Scientist: The target is the transcription regulator PadR N-terminal domain-containing protein, and the binder is a nanobody. Residues are numbered straight along each chain.
Target sequence: MKESQLLKGVLEGCVLEIISKKAIYGYELIQSLKEMGFDKIVAGTIYPLLQKLEKQGIIYGEMRPSPDGPDRKYFSLSDAGKERLGEFWDQWQELVTKVERIKKEGKEW
Starting nanobody: QVQLVESGGGLVQAEGSLRLSCLVSGDLFATKGSGWYRQAPGKQREFVARISWYGRIMYADSVRGRFTISKDNSKKTLYLQMGSLQPEDTAVYYCRLGASSSYWGQGTQVTVSS

Here is the predicted structure of the unmutated complex.
Amino acid sequence: MKESQLLKGVLEGCVLEIISKKAIYGYELIQSLKEMGFDKIVAGTIYPLLQKLEKQGIIYGEMRPSPDGPDRKYFSLSDAGKERLGEFWDQWQELVTKVERIKKEGKEW
Amino acid sequence: QVQLVESGGGLVQAEGSLRLSCLVSGDLFATKGSGWYRQAPGKQREFVARISWYGRIMYADSVRGRFTISKDNSKKTLYLQMGSLQPEDTAVYYCRLGASSSYWGQGTQVTVSS
């Protein structure tokens, strides 16, 4: 299984977590993911994901002025986004527990 | 066999307070996230607050600063302290345990009079 397939559902949760801490624009989000070790993350992956999440009402964007540059679109979680993020972390832990149980019992694979 | 029983609802005047409780039977309470939802007449059920199994708390914007979610694992009870209540908070309140696979209570009515 390729890493991109393994990360597919997890990446959305990571994006929502970063957005939950402060309003953030796309470039900052990409840099934050890279700092956490997602060094192959590129704009071509992140911007379509942000557009999808915005269309679904999970996040919302707001143009903010910059004193020294162009206005930027900052993202924040909607109420649906907050619910989705909380559920993601519970789902993640349930999955980790199940996978770890299989690894423990199948150690001679 | 998991059962969820809400209590503490009732009629209250605007700016009043209520404390909801949700008693959870069974052993899953400490290992699953839990939360409160509400449904007003003619509306879809909406998220109010959630506390993850590891303690992270999220609130809907409309209740942030007025409601406080908490839990007591030893009593297997989820709480919602509701303050500064407004008529728009009138709804049936449901507790939920879990995420992908979840359990729901039958709900408790909260009515806020103007």
Both the structures and the changes in binding are a computer model's predictions, not laboratory measurements. In the first trial, A99 in CDR3, which rests against the target's E87, becomes tyrosine: A99Y. What happens?

Colleague: It ranks worse, so the template stays as it is. The model finds no reliable placement for Y99, so its new contacts can't be read. As this is the only replacement, the likely issue is size: a bulky ring may not fit where a small alanine sits against E87.

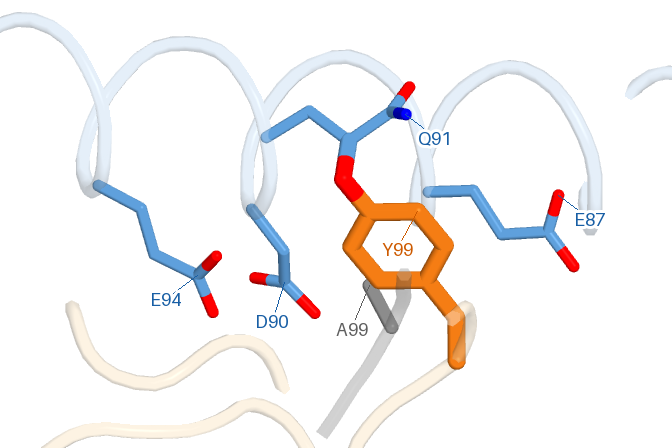
Close-up of A99Y, with the old side chain in gray, the new one in orange and the target's E87, D90, Q91 and E94 in blue. Only one of the repeated predictions is pictured each time, with dashes for its possible hydrogen bonds; the text follows the consensus of the predictions, so the two can differ.

Scientist: The next trial joins G33K in CDR1 with R50K and Y59W in CDR2. R50 touches the target's G86 and E87 and forms a salt bridge with D90, while G33 and Y59 only lie near the target. How does the trio do?

Colleague: It is predicted to be very harmful, and none of it is kept. R50K preserves the positive charge, so loss of charge can't be the explanation. No dependable pose emerges for the new side chains, and the contacts don't show which replacement does the damage.

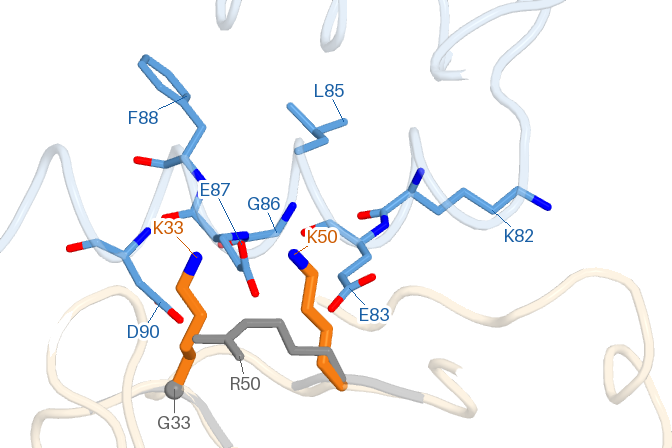
R50K and G33K laid onto the earlier design's pose, near the target's K82, E83, L85, G86, E87, F88 and D90.

Scientist: Now three CDR2 replacements: Y54H, M58P and Y59L. Y54 rests against the target's W89, M58 against K82, and Y59 sits loosely near D79 and K82.

Colleague: Computed binding goes down, and the template is unchanged. H54 and P58 replace the two side chains with real contacts, but the model can't place any of the three newcomers with confidence. The cause stays open.

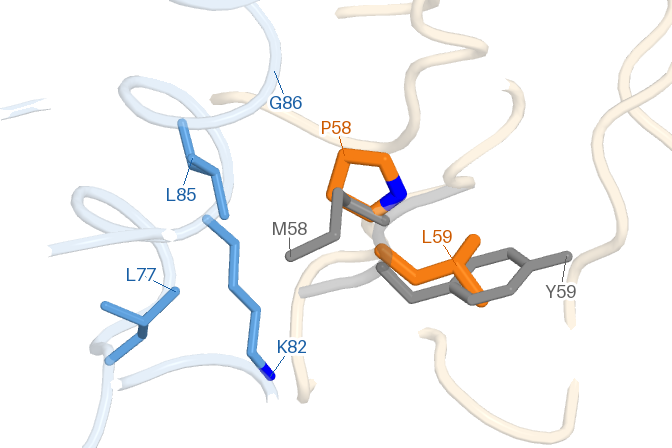
Close-up of M58P and Y59L, with the target's L77, K82, L85 and G86.

Scientist: What about R50L, W53Y and M58L together, again in CDR2? W53 contacts the target's D90 and Q93.

Colleague: Predicted binding is stronger, and all three join the template. L50 gives up the salt bridge with D90 and keeps only G86. Y53 holds on to D90 and Q93 and adds a hydrogen bond from its backbone to D90. L58 still touches K82 and now reaches L85 too. That greasy contact between two leucines may help, though the trial can't divide the credit.

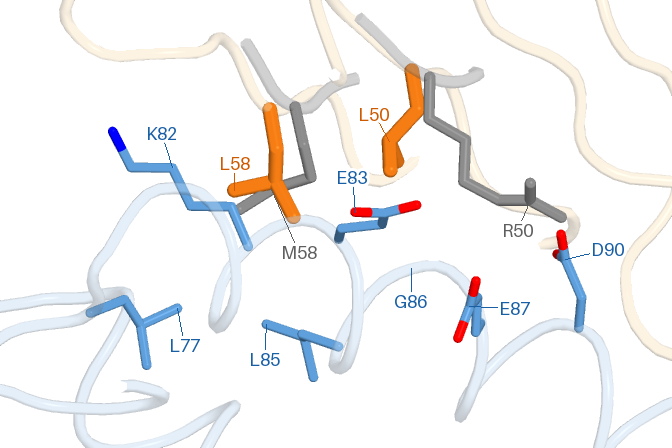
Close-up of R50L and M58L, with the target's L77, K82, E83, L85, G86, E87 and D90.

Scientist: On that template, S52L, Y54N, R56N and L58Q are tried at once. S52 makes only slight contact. Y54 now touches the target's W89, W92 and Q93, and R56 has a salt bridge with E17 and a hydrogen bond to S20.

Colleague: The set ranks far worse and is dropped. N54 keeps W89 but loses W92 and Q93, though it gains a hydrogen bond to E17. N56 also hydrogen-bonds to E17, without the salt bridge. Q58 no longer touches L85. Polar side chains probably suit the places of Y54 and L58 poorly, but four changes are mixed here.

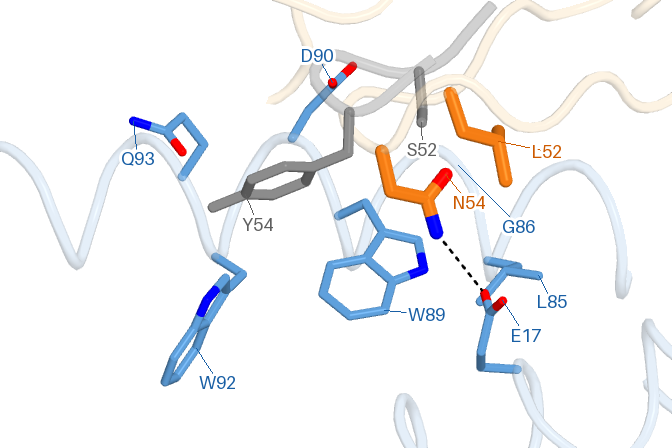
Close-up of Y54N and S52L, with the target's E17, L85, G86, W89, D90, W92 and Q93.

Scientist: Another four: L50V, Y54G and L58T in CDR2, plus R96S in CDR3, where R96 pairs with the target's E87.

Colleague: Predicted binding is much weaker, so the template holds. No trustworthy pose comes out. Y54G removes the whole aromatic side chain facing W89 and R96S removes a charge opposite E87, so either could contribute, but nothing isolates them.

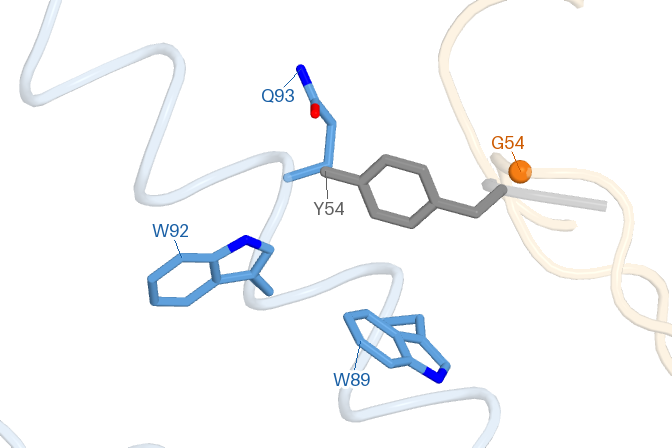
Y54G laid onto the earlier design's pose, beside the target's W89, W92 and Q93.

Scientist: Then S52L by itself, in CDR2?

Colleague: This one is predicted to be helpful, and L52 enters the template. Its own contact with the target's G86 and W89 is slight. Around it, Y53 gains W89 and a hydrogen bond to Q93 while losing its contacts with D90, and Y54 gains a hydrogen bond to E17. A larger, nonpolar side chain may simply suit the neighbourhood of W89 better than serine.

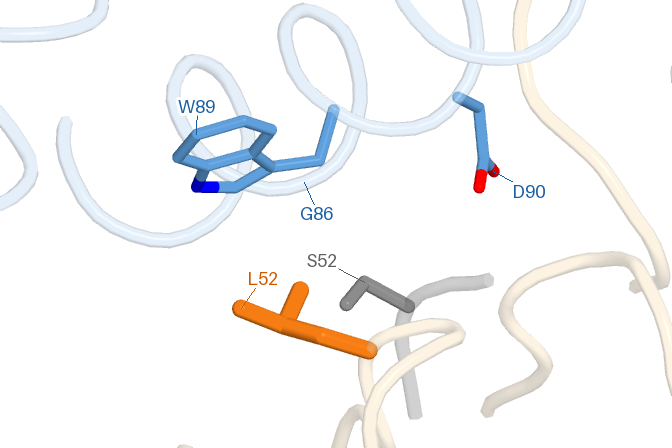
Close-up of S52L, with the target's G86, W89 and D90.

Scientist: Y54F, also alone, takes only the hydroxyl off that tyrosine.

Colleague: It is predicted to be harmless, with no real change, so the template keeps Y54. F54 loses the hydrogen bond to the target's E17 but still rests against W89, and L52 now touches W89 as well. The aromatic ring seems to matter more than the hydroxyl.

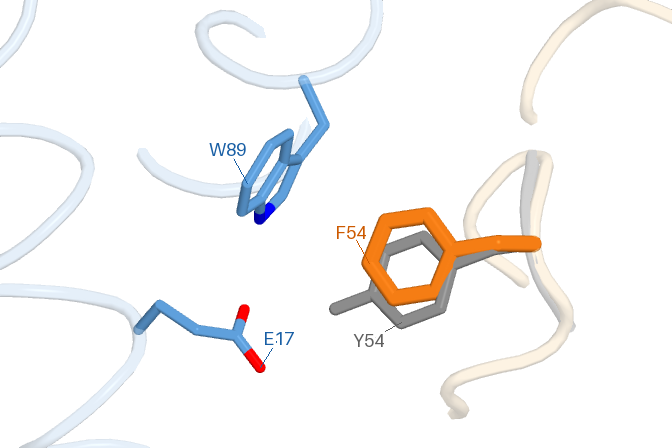
Close-up of Y54F, with the target's E17 and W89.

Scientist: R56T in CDR2 comes with G98H and S100N in CDR3. In the template, S100 hydrogen-bonds to the target's E94 and G98 lies near D90.

Colleague: The trio ranks worse and goes no further. H98 gains a hydrogen bond to D90, but T56 loses both the salt bridge with E17 and the hydrogen bonds to S20. N100 touches E94 without a hydrogen bond, and Y53 loses its bond to Q93. The shorter, uncharged T56 is a plausible weak point, as it keeps no polar contact.

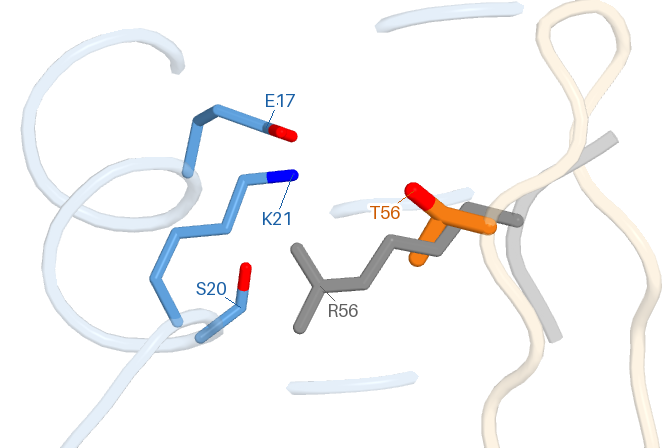
Close-up of R56T, with the target's E17, S20 and K21.

Scientist: How do G33A, L52P, Y54W and S101A fare as a group? They span CDR1, CDR2 and CDR3, and S101 sits near the target's E94.

Colleague: Computed binding goes down sharply, and the template stands. A33 keeps its backbone hydrogen bond to D90 and W54 still contacts W89. However, P52 moves out of touch with W89, and Y53 loses both W89 and Q93. Reduced contact around W89 may be the reason, with no single culprit identified.

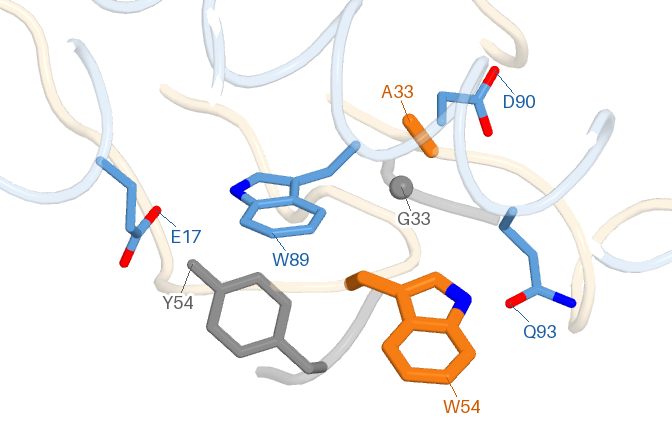
Close-up of Y54W and G33A, with the target's E17, W89, D90 and Q93.

Scientist: And R56H alone?

Colleague: Binding is predicted to stay about level, so R56 remains. H56 drops the salt bridge with the target's E17 but keeps a hydrogen bond to S20. That suggests the salt bridge adds little, at least when a polar contact survives.

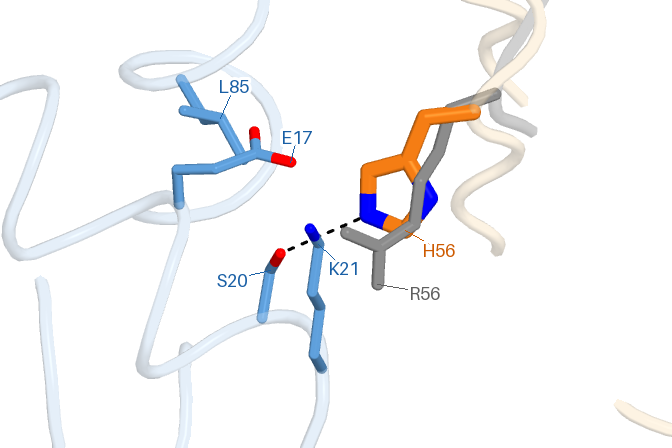
Close-up of R56H, with the target's E17, S20, K21 and L85.

Scientist: Next are L52F, L58F and Y59S in CDR2, with S101V in CDR3.

Colleague: The combination is predicted to be harmful and isn't adopted. Oddly, contact grows: F52 reaches the target's L85, G86 and W89, and F58 touches S20, K82 and L85. A99 does lose a backbone hydrogen bond to D90, but the contacts don't really explain the result. More touching is not automatically better.

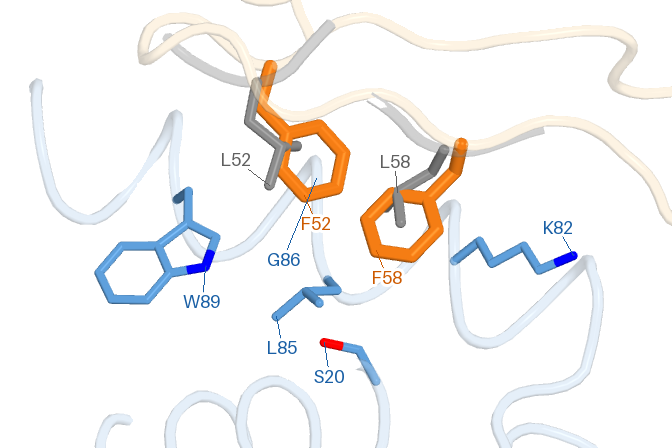
Close-up of L52F and L58F, with the target's S20, K82, L85, G86 and W89.

Scientist: Y59V on its own: does that CDR2 side chain matter?

Colleague: Apparently not much, as it ranks about the same and the template keeps Y59. The contact here is a hydrogen bond from residue 59's backbone to the target's K82, and V59 retains it. A contact made by the backbone can survive a change of side chain.

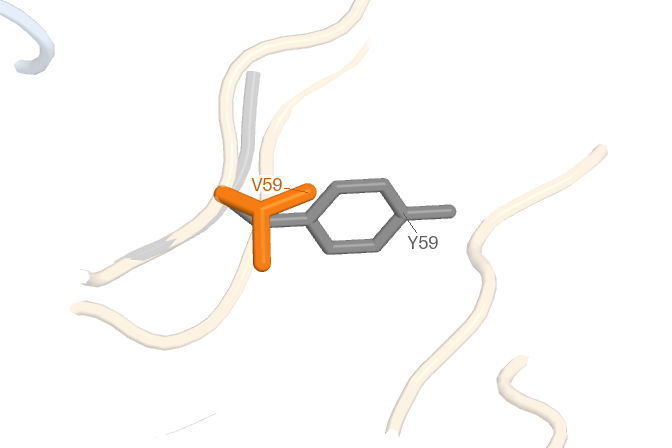
Close-up of Y59V, with no target residue close enough to be drawn.

Scientist: L50Q, R56F and Y59F in CDR2 are combined with S100R in CDR3.

Colleague: Predicted binding is weaker, so all four are left out. Q50 gains a hydrogen bond to the backbone of the target's K82. Against that, F56 touches only K21, and R100 loses the hydrogen bond to E94. Nonpolar F56 can't replace the polar contacts with E17 and S20, which may be part of the cost.

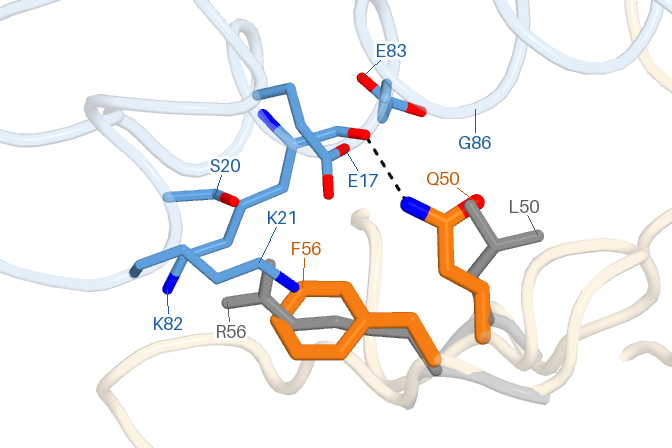
Close-up of R56F and L50Q, with the target's E17, S20, K21, K82, E83 and G86.

Scientist: Y53W, Y54F and R56E, all in CDR2?

Colleague: They rank far worse, and the template is untouched. E56 puts a negative charge close to the target's E17, although it also pairs with K21 and bonds to S20. W53 loses W89 and the hydrogen bond to Q93. Repulsion between E56 and E17 is a likely contributor; Y54F alone is predicted to be harmless.

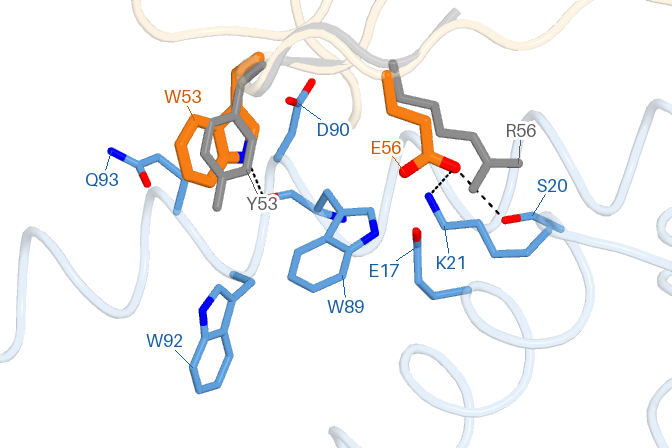
Close-up of R56E and Y53W, with the target's E17, S20, K21, W89, D90, W92 and Q93.

Scientist: Now G33S in CDR1 with Y54F, R56H and Y59V in CDR2.

Colleague: Computed binding goes up, and all four replacements enter the template. S33 keeps the backbone hydrogen bond to the target's D90 and adds another hydrogen bond. F54 stays on W89, H56 bonds to E17, and V59 keeps its backbone bond to K82, while S100 loses E94. The other three are each about neutral alone, so the extra bond from S33 may help, but so may the combination.

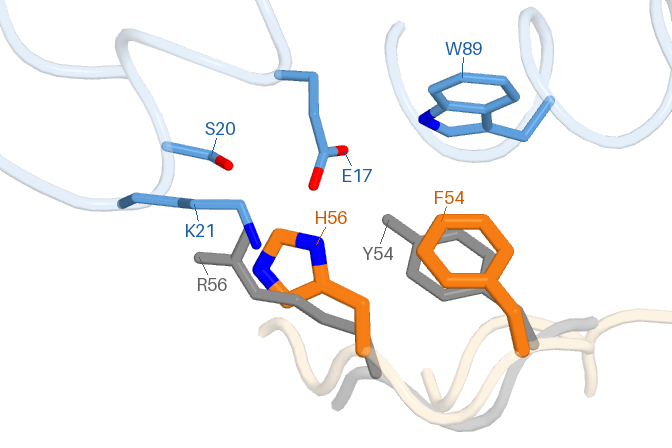
Close-up of R56H and Y54F, with the target's E17, S20, K21 and W89.

Scientist: And L52S, Y53W, H56R and V59Y, all in CDR2?

Colleague: That is predicted to be very harmful, so the template stays. R56 regains its salt bridge with the target's E17 and a bond to S20, yet this doesn't rescue the design. S52 has no steady contact, and W53 no longer rests against W89, though it bonds to that residue's backbone. Losing nonpolar contact at W89 is a reasonable suspect.

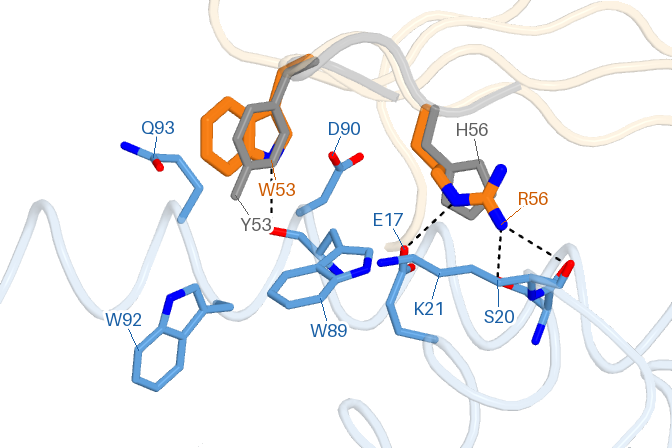
Close-up of Y53W and H56R, with the target's E17, S20, K21, W89, D90, W92 and Q93.

Scientist: Which design is the overall best?

Colleague: The one carrying G33S, R50L, S52L, W53Y, Y54F, R56H, M58L and Y59V. It ranks far better than the start.
Best design: QVQLVESGGGLVQAEGSLRLSCLVSGDLFATKSSGWYRQAPGKQREFVALILYFGHILVADSVRGRFTISKDNSKKTLYLQMGSLQPEDTAVYYCRLGASSSYWGQGTQVTVSS

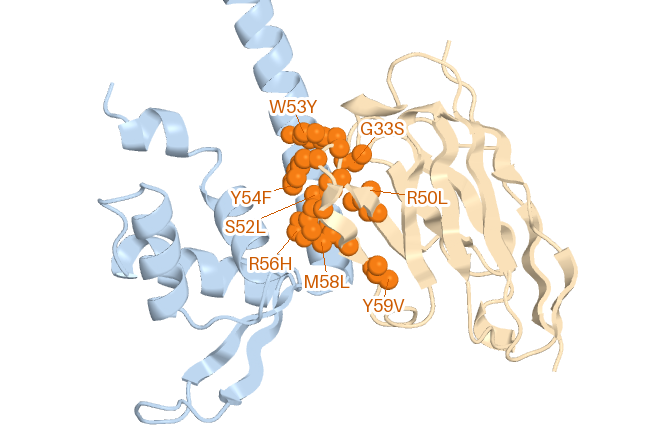
The whole final complex, with the target in pale blue, the binder in pale orange and the side chains that differ from the start as orange spheres.

Scientist: So what does this target want from a binder?

Colleague: The predictions favor a CDR2 that covers the target's W89 with nonpolar and aromatic side chains: leucine at 52, the one gain shown by a single replacement, with tyrosine at 53 and tyrosine or phenylalanine at 54. Tryptophan at 53 appears only in sets that rank far worse. Leucine at 58 suits K82 and L85, and leucine at 50 belongs to the same improved set, though neither is tested alone.

Position 56 favors a side chain that keeps a polar contact with E17 or S20. Arginine and histidine are about equal there, while glutamate risks repulsion from E17. Position 59 tolerates valine, since its backbone makes the contact. At 33, small serine looks promising beside D90, but its share is unproven. In CDR3, keep 99 small: tyrosine there is predicted to be harmful by itself. Elsewhere in that loop, changes at 96, 98, 100 and 101 appear only in losing groups, so leaving them alone is the cautious choice.